Target, an SMI1/KNR4 family protein from Streptomyces: MSRVDELERALPELREQRPGRAREIDWSEMARVLGTDLPSDYKELSEAYPTFSVGGFLLVGTPWPGHEAESAASKLDALDVLEDLVDADMAHGYVPYPRPGGLLHCAESSSGDMFYWRTGDSDPDAWPVVVSTRNDDWWEHENGLVSLLAGLISGDIPPWGLPDPFLGGDTTVWLADGRTS

Starting nanobody, numbered sequentially along the chain: QVQLQESGGGLVQAGGSLRLSCAASGNVSSINIMGWYRQAPGKERELVASILFEFFKYYADSVKGRFTISRDNAKNTVYLQMNSLKPEDTAVYYCAARTGSGSIAALGYERRVDYWGQGTQVTVSS

Predicted complex (target, then binder):
């Protein structure tokens, strides 16, 4: 049973909008620009869905096929927020990727909550997810981004420092594909 | 090189509405995020709203429920619909844009903004 199946079970509106064809992403080009490979659950999600939002609150950014270098650069540029927190001594000891053990951006909320992978392990599937909330709560989840999102949406994972319930009851899904043109 | 041109500012009575527009021109293909800052007299500039792509939006707490940001990607134009205006909304409103970022937070620090408009005055009388 894949992690994407787990998320779709927690969020049926996502499954209802699932594109009929898998997206062909050049992961070698992503890795070349990022300087690292990425977790397999995120790759599976990215091959199933374009960038999507839930409830006008959660945004999950996935690579744009044929524009992998731009997508990778955009993911690195998102770390400027963390850089500013580090400069202000407000990052709780975390540092941005590519520094050793640095955080790499993977999802966010419209309220300023951030989801990062804490890199360092040579196996990206071993990277925990770091949640940095707008209320200055920082915590880690060991089982990857997709399982974290599924658990937050279902209520199986407590939403420490995040809205409770996580989406406020709004499960409306918007896919970027076809809606941004 | 990108230019931002604001329009739509003016004088309005409390409870009224205004709609601001900001048209982006020049080398606009890498502009993923646009937004609005404002600066009231004697205060620091603050982020009011941002829009990432066409659909993912941020609002400052002081304007949630009253202001709506939207974007027309075909025209590279962002709009700010301001309803139920209050005297404390009086400020110069600046359009802001940044290249390359895929995060709604990319305009959260003004030193990270790549392009600014010249500003448009909004005055809300009591």
């Amino acid at each position: 049973m894949s992690r994407v199946d787990e998320l779709e079970r927690a969020l049926p509106e996502l499954r209802e909008q699932r594109p009929g064809r898998a997206r062909e992403i050049d992961w070698s080009e992503m890795a070349r620009v990022l300087g690292t490979d990425l977790p397999s659950d995120y790759k599976e999600l990215s091959e199933a869905y374009p960038t999507f939002s839930v409830g006008g609150f959660l945004l999950v950014g996935t690579p744009w096929p044929g524009h992998e270098a731009e997508s990778a650069a955009s993911k690195l540029d998102a770390l400027d927020v963390l850089e500013d927190l580090v400069d202000a001594d407000m990052a709780h000891g975390y540092v941005p990727y590519p520094r050793p053990g640095g955080l790499l951006h993977c999802a966010e909320s419209s309220s300023g909550d951030m989801f990062y992978w804490r890199t360092g392990d040579s196996d990206p599937d071993a990277w925990p997810v770091v949640v940095s909330t707008r209320n200055d709560d920082w915590w880690e989840h060991e089982n990857g981004l997709v399982s974290l999102l599924a658990g937050l949406i279902s209520g199986d994972i407590p939403p420490w420092g995040l809205p409770d319930p996580f989406l406020g009851g709004d499960t409306t899904v918007w896919l970027a594909d076809g809606r941004t043109s | 090189q990108v230019q931002l041109q604001e329009s739509g500012g003016g004088l309005v009575q409390a409870g009224g509405s205004l709609r601001l527009s900001c048209a982006a021109s020049g080398n606009v293909s890498s502009i993923n995020i646009m937004g609005w800052y404002r600066q009231a007299p004697g205060k620091e500039r603050e982020l009011v709203a941002s829009i990432l792509f066409e659909f993912f939006k941020y609002y400052a707490d002081s304007v949630k429920g009253r202001f709506t940001i939207s974007r027309d990607n075909a025209k590279n134009t962002v709009y700010l619909q301001m309803n139920s205006l209050k005297p404390e909304d009086t400020a110069v409103y600046y359009c802001a844009a940044r290249t390359g970022s895929g995060s709604i937070a990319a305009l959260g620090y003004e030193r990270r903004v790549d392009y600014w408009g010249q500003g448009t005055q909004v005055t809300v009388s009591s």

All structures and binding outcomes here come from computational prediction, not from measurement.

## Variant 1: K57Y and I104V

The nanobody's Lys57, in CDR2, only grazes target Ser110, while Ile104, in CDR3, rests against target Glu108 and hydrogen-bonds to it through the backbone. Predicted binding is essentially unchanged, so the starting design remains the parent sequence. The pose shifts and Val104 loses the packing, but it keeps the backbone bond, which needs no particular side chain. Tyr57 stays peripheral.

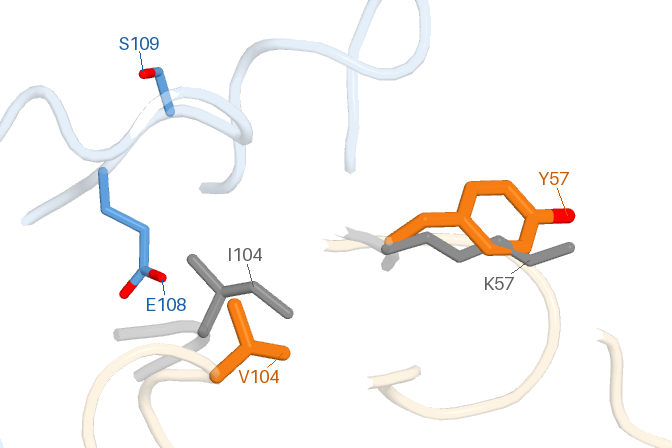
I104V and K57Y near target Glu108 and Ser109, with old side chains gray, new ones orange and target residues blue. Throughout, dashed lines are the polar contacts of just the one model drawn; the description keeps to bonds found in a majority of the models.

## Variant 2: F56D and R111I

Phe56 lies across target Ser53, Phe57, Leu58, Leu59, Ser109 and Ser110, and Arg111 forms salt bridges with target Asp84 and Asp87. The calculation strongly disfavors this variant. No reliable pose emerges, but placing a charge on a largely hydrophobic patch and removing salt bridges could both be costly.

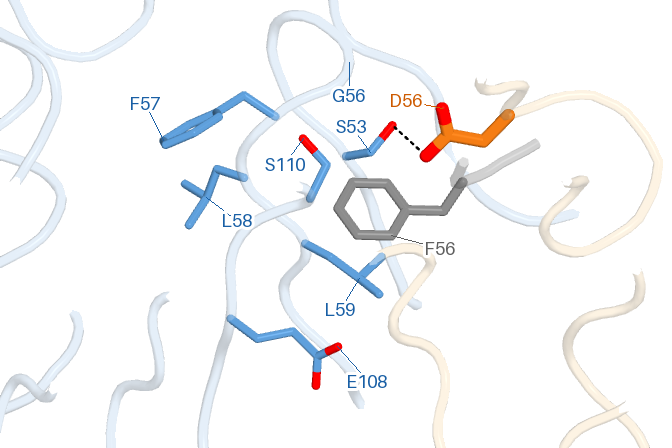
F56D beside target Phe57, Leu58 and Leu59.

## Variant 3: R98G

Arg98, in CDR3, forms a salt bridge with target Asp80. Replacing it is predicted to strengthen binding, and R98G enters the parent sequence. Gly98 makes no steady contact, but the nanobody's Phe53 gains target Thr51 and Ala176, and Phe55 trades target Leu59 for Leu175. Glycine may let the loops settle better, outweighing the polar contacts lost.

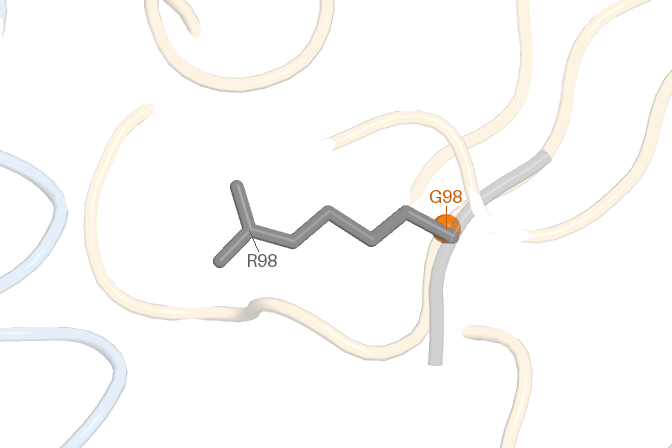
R98G, with the old nanobody laid onto the new pose and no target residue near enough to draw.

## Variant 4: F53Y and G102I

Phe53 touches target Thr51 and Ala176, while Gly102 only skims target Ser74, His105 and Glu108. The pair is computed to be favorable, and both changes are carried forward. Tyr53 keeps the same partners. Ile102 now nestles against target Gly61, Thr62, Ser71, Ser74 and Lys75, with a backbone hydrogen bond to Ser74. Filling this space plausibly helps, though neither change is tested alone.

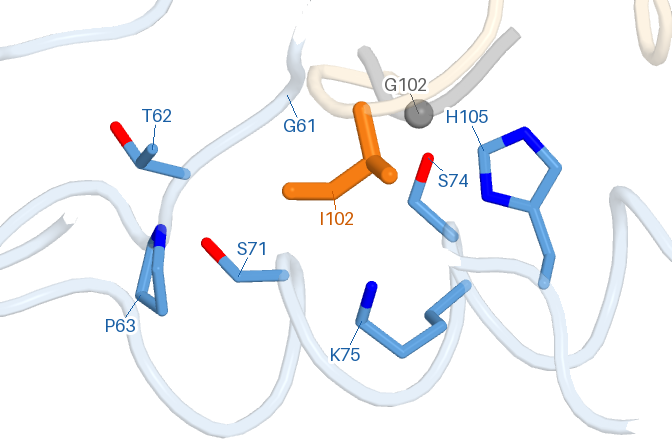
G102I among target Gly61, Thr62, Ser71, Ser74 and Lys75.

## Variant 5: K57M and R112Y

Lys57 still just brushes target Ser110, and Arg112 forms salt bridges with target Asp77 and Asp80. These changes are predicted to weaken binding. Met57 remains marginal. Tyr112 touches both aspartates and hydrogen-bonds to Asp80, but a neutral ring probably suits this acidic helix less than a positive charge does.

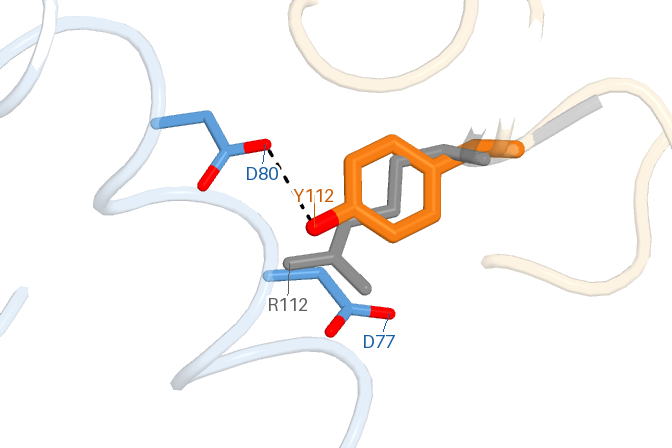
R112Y next to target Asp77 and Asp80.

## Variant 6: S103H and Y109N

Ser103 hydrogen-bonds to target Glu108. Tyr109 lies along target Asp80, Val81 and Asp84, hydrogen-bonding to Asp84 and the Asp80 backbone. The result is computed to be highly unfavorable. His103 exchanges its Glu108 bond for one to the target's Ser74 backbone, and Asn109 hardly reaches Asp80. Losing the serine's bond, the ring's broad contact, or both may be responsible.

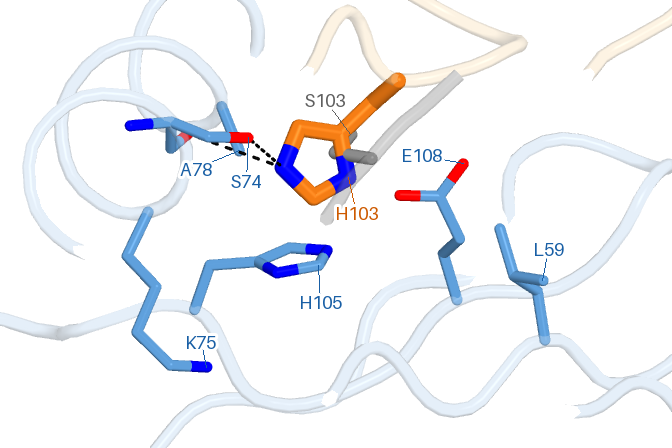
S103H near target Ser74, Ala78 and Glu108.

## Variant 7: S29N and F56M

Ser29, in CDR1, lightly touches target Trp64, and Phe56 covers the patch around target Leu58. The calculation disfavors the pair. Asn29 makes only glancing contacts. Met56 picks up target Gly56 but loses Leu58 and Ser109, suggesting that a flexible chain cannot fully replace the flat ring.

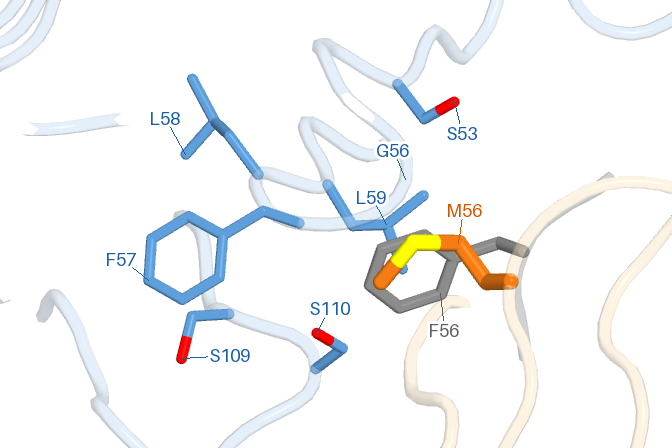
F56M against target Gly56, Phe57, Leu58 and Leu59.

## Variant 8: F56L and A106T

Phe56, on the same patch, changes together with Ala106, which touches target Asp77. Binding is predicted to weaken sharply. Leu56 misses target Ser53, Leu58 and Ser109, and Thr106 has no stable partner. Hydrophobicity alone seems insufficient at position 56, although the threonine may share the cost.

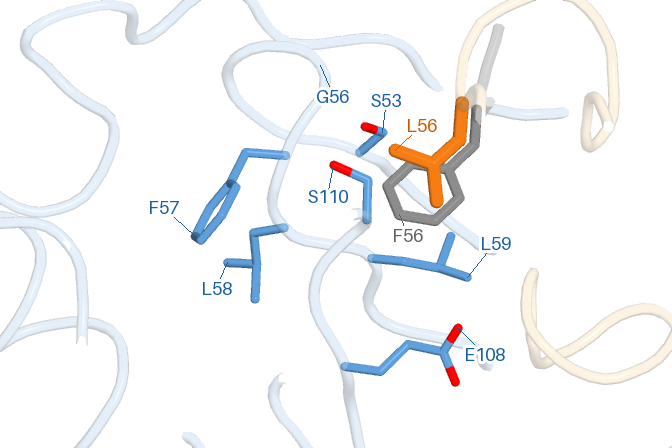
F56L near target Ser53, Phe57, Leu58 and Leu59.

## Variant 9: I102D and I104K

Ile102 fills the space beside target Ser74 and Lys75, and Ile104 makes its backbone bond to target Glu108. This combination is strongly disfavored by the calculation. Lys104 keeps that bond and reaches target Ser110. Asp102 gains a salt bridge with target Lys75 but loses the isoleucine's packing, probably a poor trade because a carboxylate is costly to pull out of water.

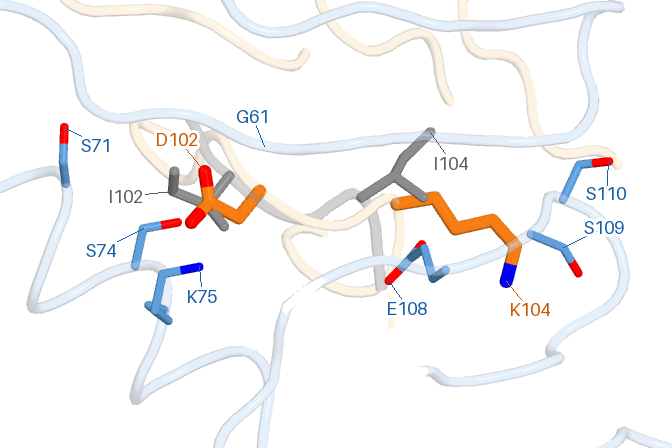
I102D and I104K near target Ser74, Lys75, Glu108 and Ser110.

## Variant 10: F55R and Y109G

Phe55 sits against target Ser53, Trp174, Leu175 and Ala176, while Tyr109 lies on the target helix at Asp80, Val81 and Asp84. Together the changes are computed to be very unfavorable. Arg55 retains only Trp174, Gly109 has no lasting contact, and the pose moves. Removing aromatic support from both CDR2 and CDR3 likely unsettles the interface.

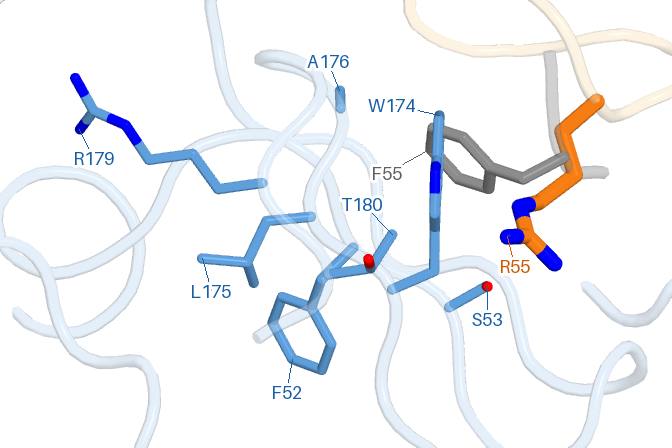
F55R beside target Trp174, Leu175 and Ala176.

## Variant 11: F56I and I102Y

Phe56 spans the target patch around Leu58, and Ile102 lodges by target Ser74. The variant is predicted to weaken binding greatly. Ile56, like methionine and leucine, loses target Leu58 and Ser109. Tyr102 keeps the isoleucine's neighbors but not its backbone bond to Ser74, so the larger ring may displace the loop.

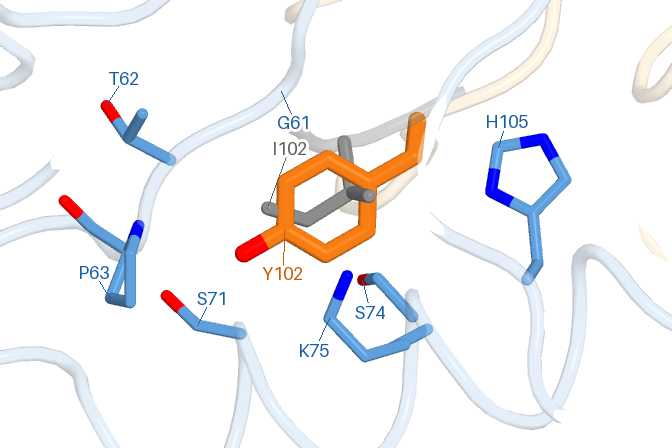
I102Y among target Gly61, Thr62, Ser71, Ser74 and Lys75.

## Variant 12: S29D and G100N

Ser29 and Gly100 make only faint contact, with target Trp64 and Ser74 respectively. The calculation favors this variant, which becomes the parent sequence. Asp29 merely grazes target Arg179, but Asn100 settles against target Trp64 and Glu70, and the nanobody's Tyr53 gains a hydrogen bond to Trp64. These contacts may outweigh some lost by Ile102 and the approach of the nanobody's Glu54 to the like-charged target Asp177.

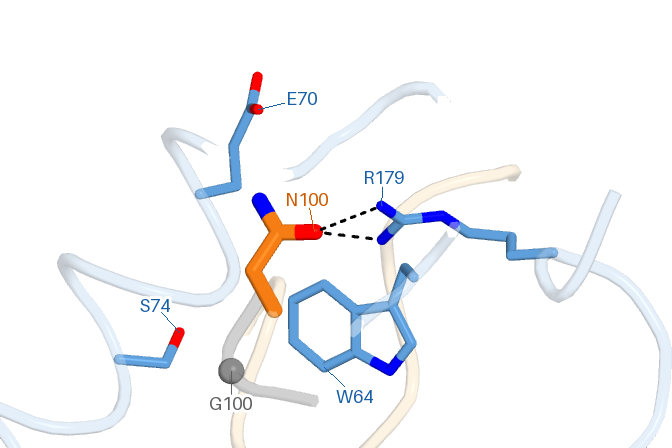
G100N near target Trp64 and Glu70.

## Variant 13: F56L and Y109R

Phe56 covers its usual patch, now including target Gly56. Tyr109 contacts target Asp80 and Val81 and hydrogen-bonds to Asp84. A large loss of binding is predicted. Arg109 forms salt bridges with both aspartates but leaves Val81, and Leu56 again covers less surface. The new charge pairs apparently cannot compensate for losing both rings.

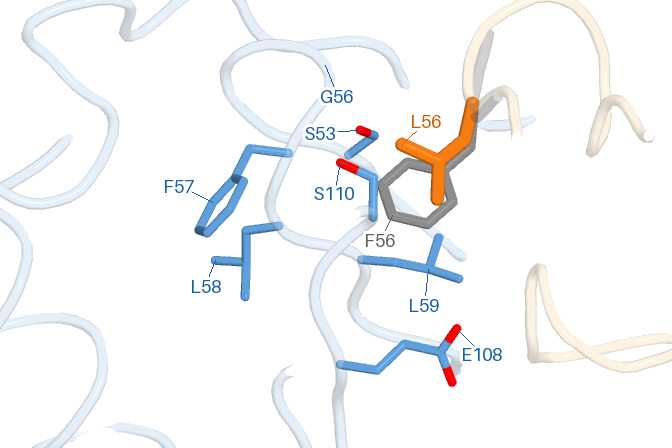
F56L beside target Gly56, Phe57, Leu58 and Leu59.

## Variant 14: Y53D and R112T

Tyr53 touches target Thr51 and Ala176 and hydrogen-bonds to Trp64, while Arg112 pairs with target Asp77 and Asp80. The calculation heavily disfavors these changes. In a shifted pose, Asp53 contacts only target Trp174, and Thr112 touches Asp77 without any salt bridge. Shorter side chains and a more negative charge probably suit this acidic target poorly.

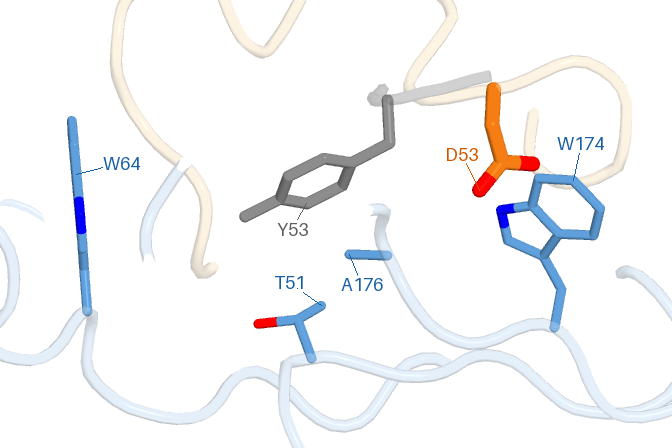
Y53D near target Thr51, Trp64, Trp174 and Ala176.

## Variant 15: L52Q and Y53F

Leu52 leans on target Leu59, and Tyr53 makes its hydrogen bond to target Trp64. This pair is computed to be markedly unfavorable. The pose shifts, Gln52 nearly leaves Leu59, and Phe53 keeps only target Thr51. The nanobody's Asn100 also loses its partners. Both the leucine's nonpolar contact and the tyrosine's hydroxyl may help position the loops.

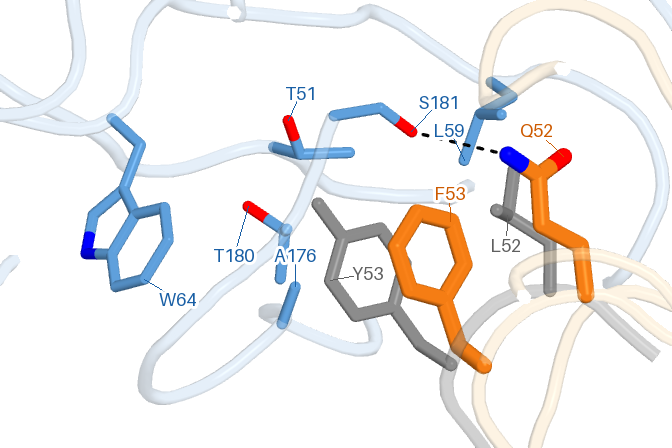
Y53F and L52Q near target Thr51, Leu59, Trp64 and Ala176.

## Variant 16: Y53D and I102A

Tyr53 links target Thr51, Trp64 and Ala176, and Ile102 now sits among target Trp64, Ser74, Lys75 and Ala78. Predicted binding falls steeply. With no dependable pose, the contacts cannot explain the result, though both changes remove side chains that bury surface.

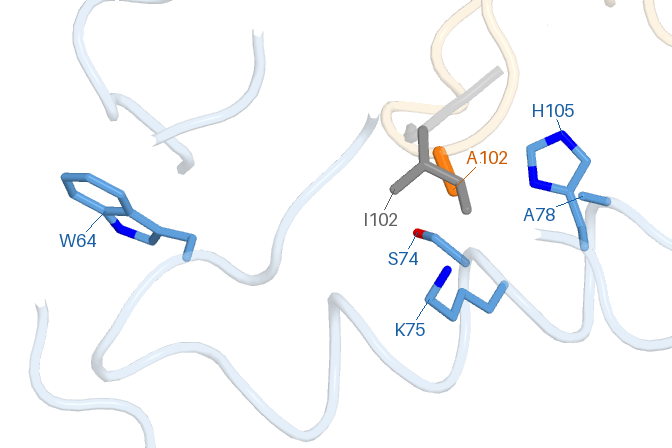
I102A near target Trp64, Ser74, Lys75 and Ala78.

## Variant 17: S103V

Ser103 hydrogen-bonds to target Glu108. This single change is predicted to weaken binding severely. Val103 touches target Ser74, Ala78 and His105 but cannot make the serine's bond, and the neighboring Ile102 loses Ser74. Since histidine also gave up the Glu108 bond, the site seems to need a small hydrogen-bond donor more than extra bulk.

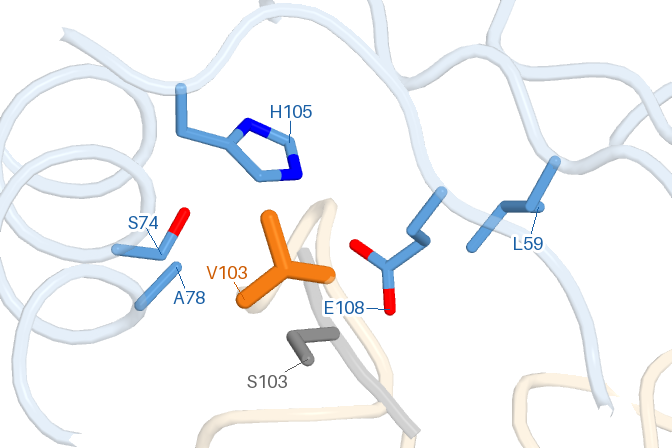
S103V among target Ser74, Ala78, His105 and Glu108.

## Variant 18: N100G and R111S

Asn100 rests on target Trp64 and Glu70, and Arg111 forms a salt bridge with target Asp80. The variant is strongly disfavored by the calculation. Gly100 makes a backbone hydrogen bond to Glu70 but loses the packing, and Ser111 has no steady contact. Either loss could account for the outcome.

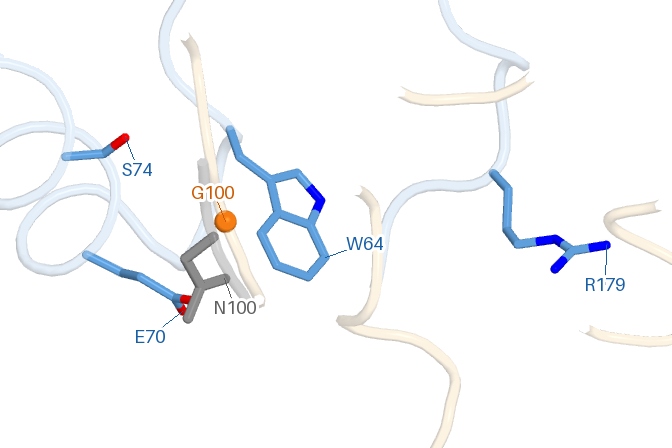
N100G near target Trp64 and Glu70.

## The best design and the target's preferences

Variant 12 is the best overall, carrying S29D, F53Y, R98G, G100N and G102I. It has a confidently modelled interface and is predicted to bind far more strongly than the starting nanobody.

Final sequence: QVQLQESGGGLVQAGGSLRLSCAASGNVDSINIMGWYRQAPGKERELVASILYEFFKYYADSVKGRFTISRDNAKNTVYLQMNSLKPEDTAVYYCAAGTNSISIAALGYERRVDYWGQGTQVTVSS

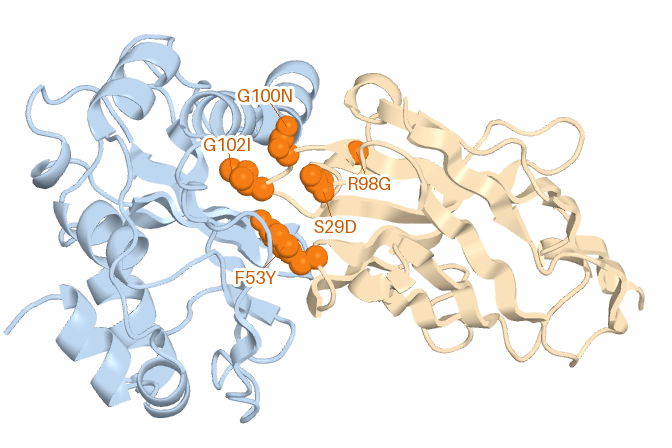
The final complex, with the target pale blue, the nanobody pale orange and side chains that differ from the start as orange spheres.

Most changes came in pairs, so the clearest evidence concerns nanobody positions 98 and 103. The predictions favor glycine over arginine at 98, and serine at 103 to hydrogen-bond with target Glu108.

In CDR2, they favor nonpolar and aromatic side chains: Leu52 on target Leu59, Tyr53 reaching target Trp64, Phe55 against target Trp174 to Ala176, and Phe56 across target Phe57 to Leu59. In CDR3, they favor Asn100 by target Trp64 and Glu70, and a medium-sized hydrophobic residue such as Ile102 by target Ser74 and Ala78. The target's acidic helix is best met by Tyr109 over Val81 and Asp84, Arg111 at Asp80, and Arg112 at Asp77 and Asp80.

The calculations argue against replacing the ring at nanobody position 56, putting acidic residues at 53, 56 or 102, enlarging Ser103, or neutralizing Arg111 and Arg112. Here, they give no support for trading well-fitted packing for a new salt bridge.